Target, a DUF2344 domain-containing protein from unclassified Candidatus Omnitrophota (possibly just one domain of it): MNDIKFPLKVRFYKGNDMRYFSALDLVRVFERALRRTSLPLYFTKGFSPRVKMSFSRALKLGVEGEIEVTFYFTREISADELKGKLSSQLPDGLIMAD

Starting binder, a 124-residue nanobody: QVQLVESGGGLVQAGGSLRLSCAASRRISQFFFMAWFRQAPGKEREFVAKIRSINDSTTYGDSVKGRFTISRDKGKNTVYLQMDSLKPEDTAVYYCAASDSIKGGYTPEDYKYWGQGTQVTVSS

The predicted pose of the binder on its target:
């Protein structure tokens, strides 16, 4: 029960300066943005817990394009609720898809 | 809730210039497209210009290309339409529009959010 995680797969479009961000850079961008929300984030276990997320495939550096990310929460979260709370926390060049 | 508020309209002589502004209540970088449309009495809304947030590329309707320039200022959270070499046929209510969709296009149906419009009148 206490270790149940709820995945939510969502798409983003990256462009402008975000084109040059590595996967690790994007993880840090998303983690910082998610922590600014009140959403119930699922954290990895261990000595230094991190916000759990995963990318569906390798990112292409230097080009604009779509990325697909799975976020994990401690309760079920709809895409609409996520968009409503996360979009205002994203930097220029990173836009959540419908 | 998204609010778009146009300003800068008015009466101007043919050959003159006006600059329209569209202030947004949400960060303009959150939209895929922002656009200007116009509507003359008895006509449908006509595409004027759009700007794509993800790369700042711009597109113009054929009748205004070379005379109008769309731009944005993220610091002021405002989109502009610089209108030069104005003609009487540019007379219309000008509307600011925004879209959450990557398929922002040339028709009003592509845009989810609209301002109330500002009148531009070009006298001969």
């Amino acid at each position: 029960m206490n270790d149940i995680k709820f995945p939510l797969k969502v798409r983003f479009y990256k462009g402008n300066d975000m084109r040059y961000f590595s996967a690790l850079d994007l993880v840090r961008v998303f983690e910082r943005a998610l922590r600014r929300t009140s959403l119930p984030l699922y954290f990895t276990k261990g000595f230094s817990p991190r916000v759990k997320m995963s990318f569906s495939r390798a990112l292409k550096l230097g080009v604009e394009g779509e990325i697909e990310v799975t976020f994990y929460f401690t309760r079920e979260i709809s895409a609409d609720e996520l968009k409503g709370k996360l979009s205002s926390q994203l930097p220029d060049g990173l836009i959540m898809a419908d | 809730q998204v609010q778009l508020v146009e300003s800068g309209g008015g009466l101007v002589q043919a050959g003159g210039s006006l600059r329209l502004s569209c202030a947004a209540s949400r960060r303009i970088s959150q939209f895929f497209f922002m656009a200007w449309f116009r509507q003359a009495p008895g006509k449908e809304r006509e595409f004027v210009a759009k700007i794509r947030s993800i790369n700042d590329s711009t597109t113009y309707g054929d009748s205004v290309k070379g005379r109008f320039t769309i731009s944005r200022d993220k610091g002021k959270n405002t989109v502009y339409l610089q209108m030069d070499s104005l003609k009487p046929e540019d007379t219309a209510v000008y509307y600011c529009a925004a879209s959450d969709s990557i398929k922002g296009g040339y028709t009003p149906e592509d845009y989810k959010y609209w301002g109330q419009g500002t009148q531009v009148t070009v006298s001969s």

The site on the target combines strand residues Tyr13, Lys14, Ile95 and Met96, helix residues Lys83, Gly84, Ser87 and Ser88, and loop residues Gly15, Asn16, Glu64, Leu90, Asp92, Gly93 and Asp98. Numbering runs sequentially along each chain, without an antibody scheme, and all substitutions are in the binder. Every structure and binding change here is computed, not measured. The starting binder is the first lead.

## Mutant 1

Q: What does N55T do in CDR2?

A: Computed binding goes down. Binder Asn55 hydrogen-bonds to the target's Glu64, whereas the mutant cannot be placed reliably. Threonine is also polar, but its shorter, branched side chain may fit this spot poorly.

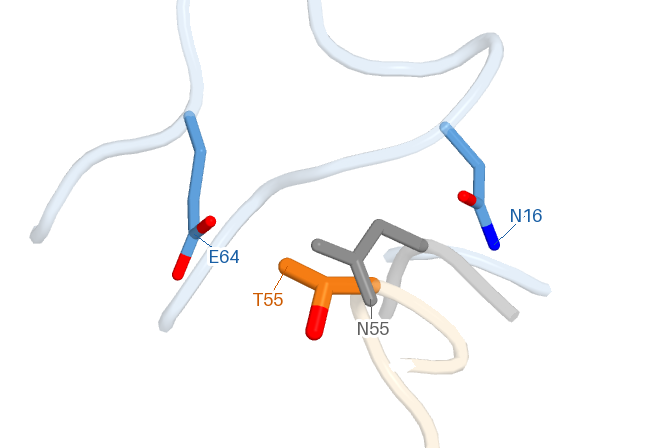
N55T near target Asn16 and Glu64, with the old side chain gray, the new one orange and target residues blue. Throughout, dashed lines are the polar contacts of just the one model drawn; the text counts only contacts that most of the models share.

## Mutant 2

Q: How does R27V+Q30L+R52K fare?

A: The modelled interaction gets weaker. In the current lead, Arg27 and Gln30 of CDR1 hydrogen-bond to the target backbone, the first at Ser88 and Leu90, the second at Ser87. Arg52 of CDR2 forms a salt bridge with target Glu64. Valine and leucine side chains cannot hydrogen-bond, though lysine keeps the charge. The new pose is uncertain, and no single substitution can be blamed.

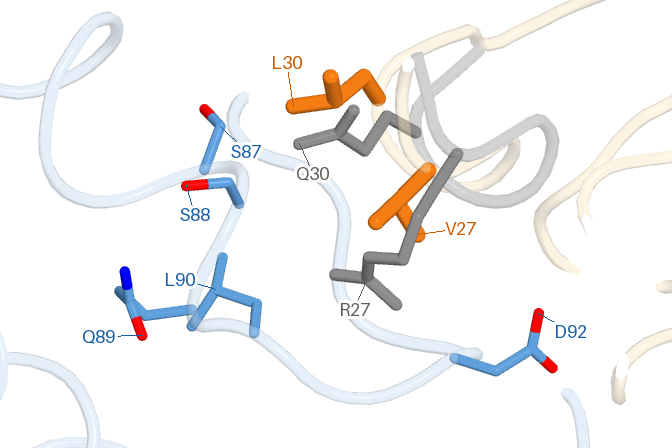
Q30L and R27V beside target Ser87, Ser88 and Leu90.

## Mutant 3

Q: What follows from R27Y+Q30V+N55Q?

A: The predicted effect is strongly negative. All three original side chains hydrogen-bond to the target, and the mutant finds no dependable pose. Disturbing CDR1 and CDR2 together may be too much.

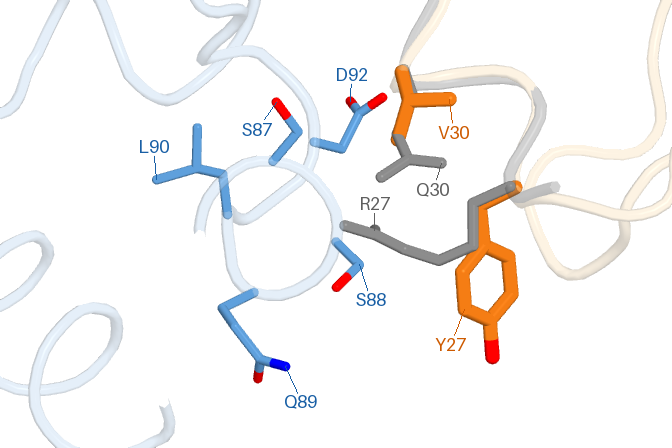
R27Y and Q30V, laid onto the earlier pose, near target Ser87, Ser88 and Leu90.

## Mutant 4

Q: Does I102V in CDR3 change anything?

A: It is predicted to be harmless. Valine, one carbon smaller, rests against target Tyr13 as isoleucine does, so this contact seems not to need the extra bulk. Binder Gln30 loses its bond to the target's Ser87 backbone at no evident cost. The current lead stays.

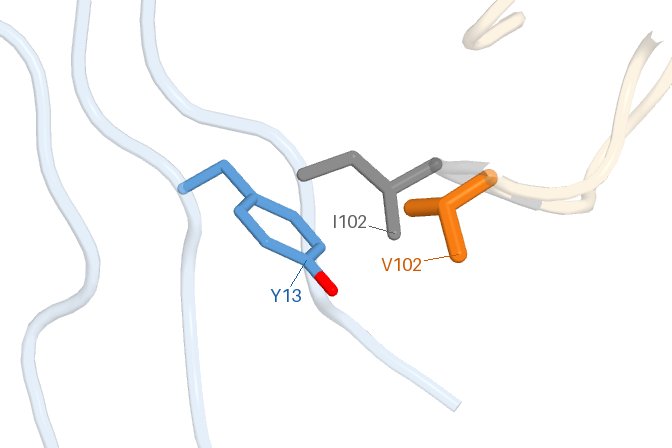
I102V next to target Tyr13.

## Mutant 5

Q: What is the effect of R52Q+N55A+D100K?

A: Computed binding goes down sharply, with no credible pose. The binder gives up both side chains that engage target Glu64, while Asp100 of CDR3, which only grazes target Lys83 and Asp98, reverses its charge. Losing the Glu64 contacts is a plausible but unisolated cause.

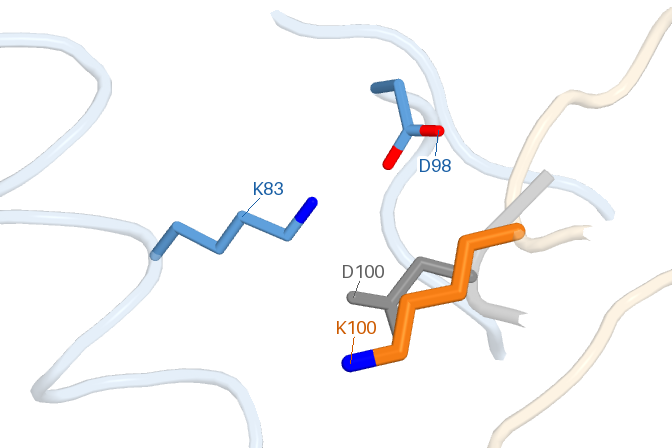
D100K near target Lys83 and Asp98.

## Mutant 6

Q: How does CDR1 respond to R27S+F31P+F32Y?

A: The modelled interaction gets much weaker, and the binder's placement becomes unclear. Beforehand, Arg27 bonds to the target backbone, Phe31 brushes target Ile95, and Phe32 lies against target Tyr13 and Ile95. Proline could distort the loop, but any of the three may contribute.

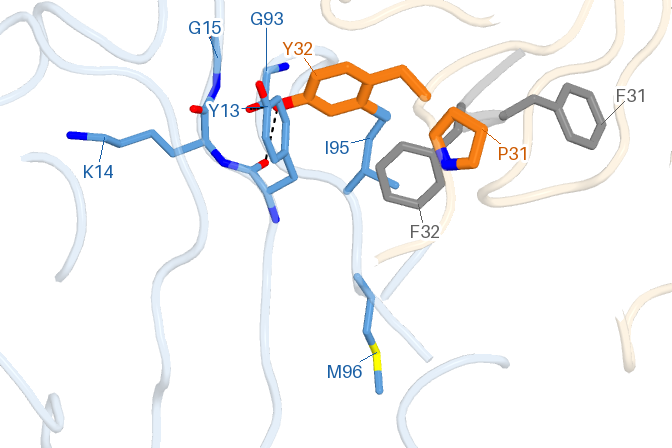
F32Y and F31P near target Tyr13, Ile95 and Met96.

## Mutant 7

Q: What about F32M+S53Y+D100Q?

A: The combination is predicted to be harmful. Methionine replaces the ring lying on target Tyr13 and Ile95, bulky tyrosine replaces a CDR2 serine whose backbone bonds to target Asn16, and position 100 loses its charge. Lost packing or crowding could be responsible; no trustworthy pose emerges to tell which.

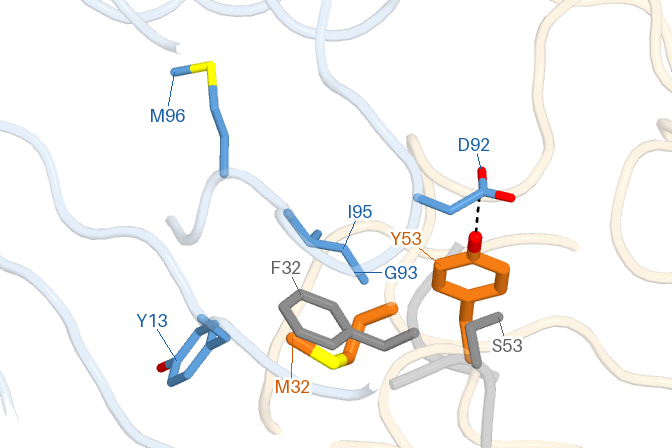
S53Y and F32M near target Tyr13, Gly93 and Ile95.

## Mutant 8

Q: What does R52S do?

A: The predicted effect is heavily negative, and the mutant has no well-defined pose. Serine has neither the length nor the charge to form a salt bridge with target Glu64, which suggests that this pairing helps hold the binder in place.

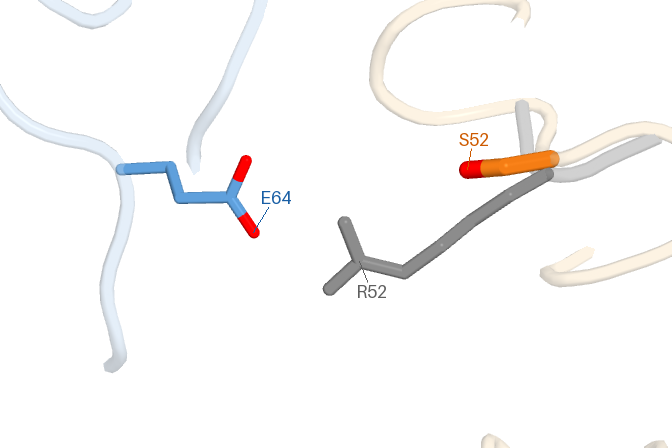
R52S, laid onto the earlier pose, near target Glu64.

## Mutant 9

Q: And R52Y?

A: Computed binding is about unchanged, but the binder sits differently. In place of the Glu64 salt bridge, Tyr52 hydrogen-bonds to target Asp17 and nestles against Asp17, Met18 and Phe21. A large ring with a hydroxyl apparently supports an alternative arrangement. The current lead is kept.

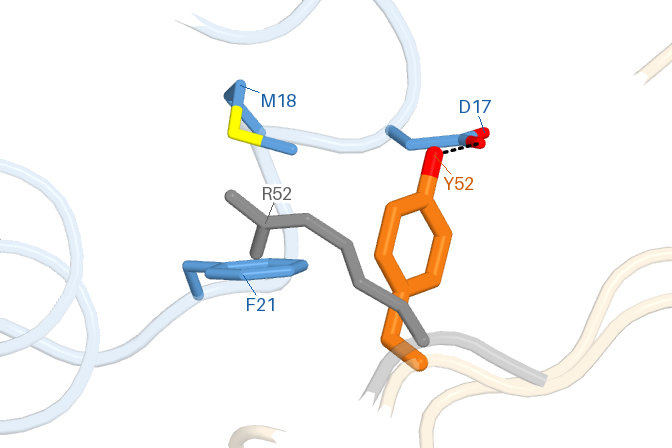
R52Y beside target Asp17, Met18 and Phe21, with the old binder laid onto the new pose.

## Mutant 10

Q: What happens with F32D?

A: It is predicted to be very harmful, leaving no convincing pose. Binder Phe32 covers target Tyr13 and Ile95. Aspartate probably offers too little nonpolar surface and puts a charge against a hydrophobic patch.

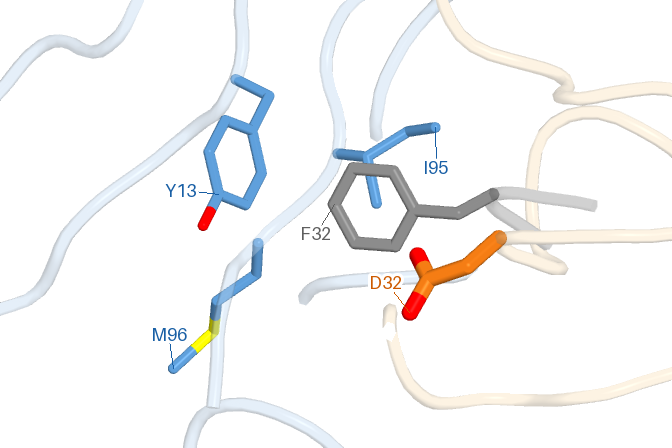
F32D near target Tyr13, Ile95 and Met96.

## Mutant 11

Q: How does S53N fare?

A: Computed binding goes up, and this mutant becomes the current lead. Position 53 keeps its backbone hydrogen bond to target Asn16. Elsewhere, binder Gln30 loses its bond to target Ser87, and framework Lys74 its salt bridge with target Asp92. These contacts do not explain the gain.

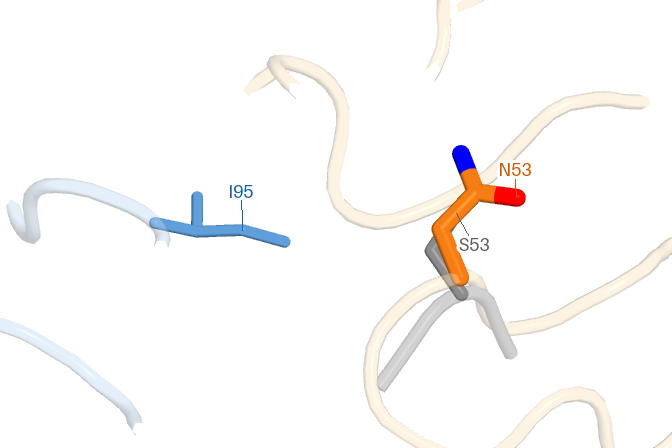
S53N near target Ile95.

## Mutant 12

Q: What does N55Q do to the current lead?

A: The modelled interaction gets far weaker, with no settled pose. Binder Asn55 now only skims target Asn16 and Glu64, so a lost contact is an unlikely explanation. Glutamine may be too long here or, like threonine, may suit the loop's shape less well.

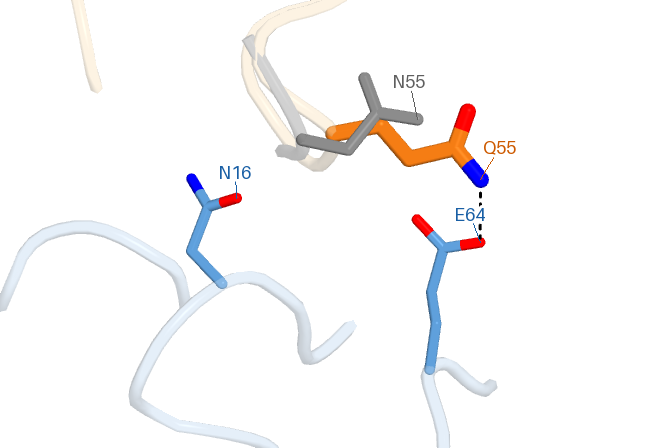
N55Q near target Asn16 and Glu64.

## Mutant 13

Q: What is the result of I102Y?

A: The predicted effect is negative. The new tyrosine still meets target Tyr13, but binder Asn53 loses its backbone bond to target Asn16. Since valine is tolerated here, the larger ring may be nudging the binder out of register.

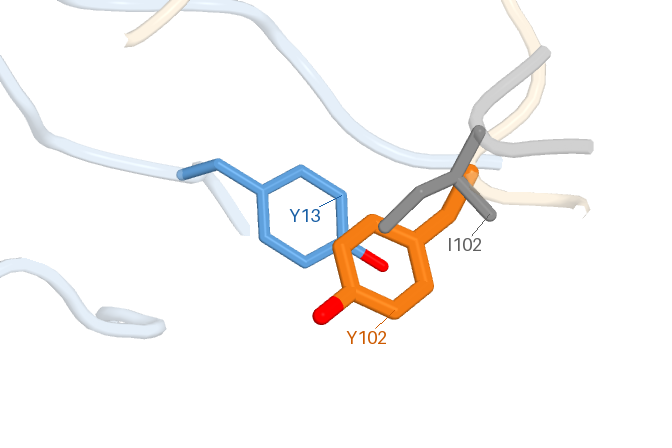
I102Y next to target Tyr13.

## Mutant 14

Q: How does F33Y+N53S+Y106D compare?

A: Computed binding goes down. Positions 33 (CDR1) and 106 (CDR3) make no lasting target contact before or after. Ser53 keeps the backbone bond to target Asn16, and binder Lys74 regains its salt bridge with target Asp92. Undoing S53N could account for the drop, though the other substitutions may act indirectly.

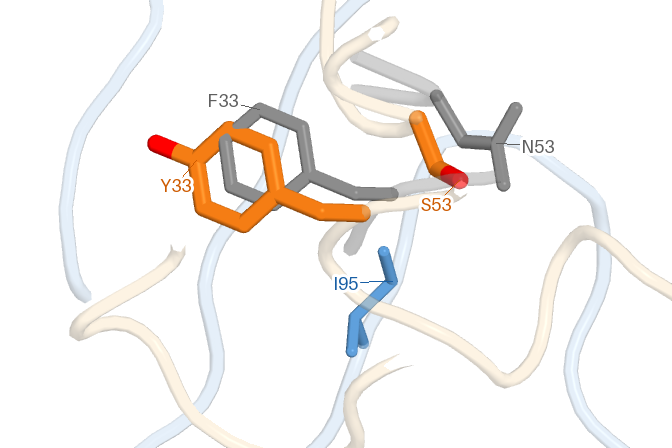
N53S and F33Y, shown with target Ile95.

## Mutant 15

Q: What does R52G do?

A: The modelled interaction gets much weaker, and the pose is unresolved. Glycine leaves nothing to pair with target Glu64 or to make tyrosine's alternative contacts, and it may loosen CDR2.

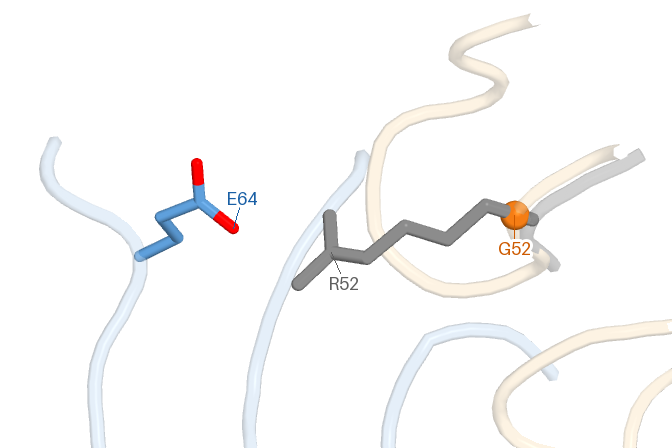
R52G near target Glu64.

## Mutant 16

Q: What about R52N?

A: It is predicted to be severely harmful, again without a reliable pose. Asparagine is short and neutral, so polarity alone seems unable to replace arginine's salt bridge with target Glu64.

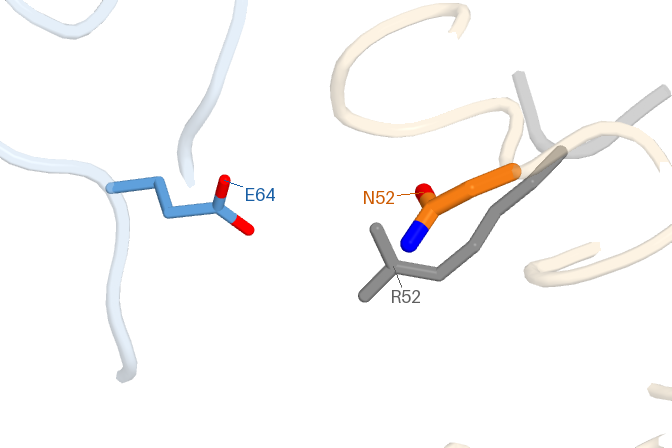
R52N near target Glu64.

## Mutant 17

Q: What does R27V do on its own?

A: The predicted effect is neutral, and the current lead stands. Binder Arg27 bonds to the backbone of target Leu90, while valine makes no persistent contact. Binder Lys74 also stops leaning on target Asp92. Both contacts appear dispensable, hinting that the other substitutions drive the loss in mutant 2, although its background differs.

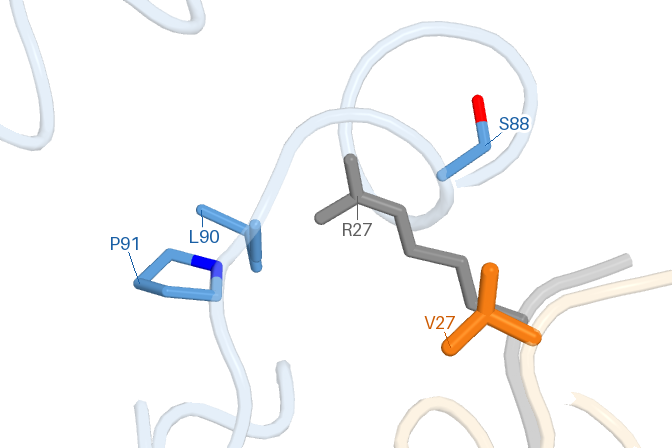
R27V near target Ser88, Leu90 and Pro91.

## Mutant 18

Q: How does F32Y+I54F+N55G fare?

A: Computed binding holds roughly level, so the current lead remains. Tyr32 keeps the packing against target Tyr13 and Ile95. In CDR2, Ile54 lies against target Tyr13, Lys14, Gly15, Gly93 and Ile95; phenylalanine extends this to Asn16 and Glu64 but loses the backbone bonds to Asn16.

Binder Asn53 also loses its Asn16 bond and now touches target Ile95, while the Gly55 backbone bonds to Asn16 instead. At target Asp92, binder Lys74 trades packing for a salt bridge and framework Arg72 loses its own. Gains and losses may simply cancel.

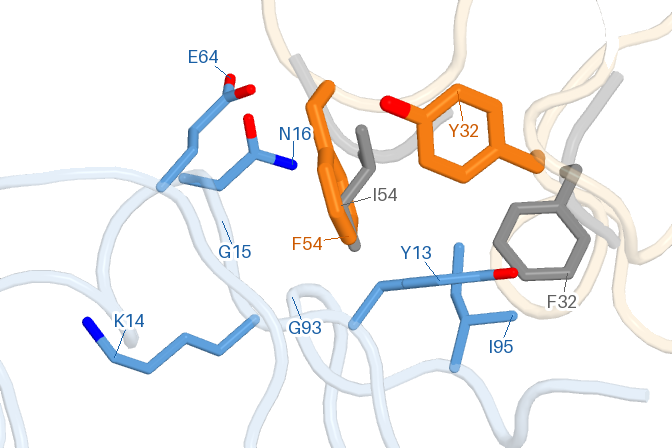
I54F and F32Y among target Tyr13, Asn16, Glu64 and Ile95.

## Mutant 19

Q: What follows from I54L+D100S+I102P?

A: The predicted effect is strongly positive, and this mutant becomes the current lead. Leu54 stays against target Tyr13, Lys14, Gly15 and Ile95 and keeps the backbone-to-backbone bond with Asn16, while dropping the Gly93 contact and the other Asn16 bond. Binder Asp100 sits close to the like-charged target Asp98; serine removes that likely repulsion and only lightly touches Lys83 and Asp98. Pro102 retains the Tyr13 contact and may stiffen CDR3. The three arrive together, so none can take the credit alone.

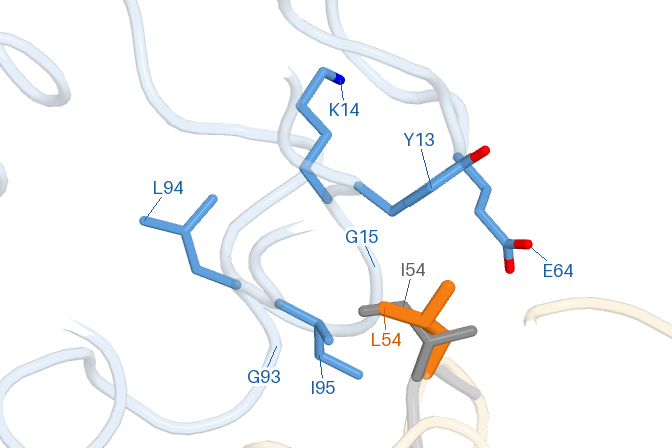
I54L among target Tyr13, Lys14, Gly15 and Ile95.

## The resulting design

The best design overall carries S53N+I54L+D100S+I102P. Its predicted binding is far stronger than the starting binder's, and its modelled interface is moderately confident.

Final sequence: QVQLVESGGGLVQAGGSLRLSCAASRRISQFFFMAWFRQAPGKEREFVAKIRNLNDSTTYGDSVKGRFTISRDKGKNTVYLQMDSLKPEDTAVYYCAASSSPKGGYTPEDYKYWGQGTQVTVSS

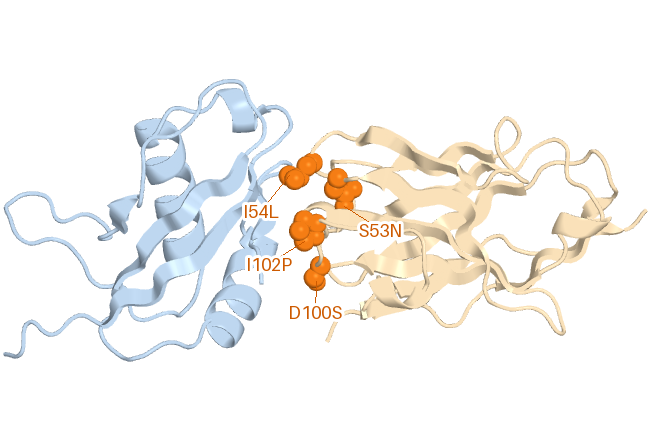
The final complex, with the target pale blue, the binder pale orange and side chains that differ from the start as orange spheres.

## What this target wants

The predictions favor nonpolar cover for the target's Tyr13 and Ile95. On the binder, that means an aromatic ring at 32, a hydrophobic residue such as leucine at 54, and a compact side chain at 102, where proline, valine and isoleucine all appear acceptable.

Beside that patch, they favor Arg52 paired with target Glu64; tyrosine matches it only in another pose. Target Asn16 is hydrogen-bonded in the final model by the backbone of Leu54 and by Asp56. Asparagine is preferred to serine at 53, and neutral Ser100 near target Asp98 belongs to the best combination. At the edge, binder Ser29 and Lys74 rest against target Asp92 and Gln30 against target Ser87, while Arg27 seems optional.

The predictions argue against serine, glycine or asparagine at 52, aspartate at 32, tyrosine at 102, and threonine or glutamine at 55, where asparagine is the safer choice and glycine is tolerated in one combination.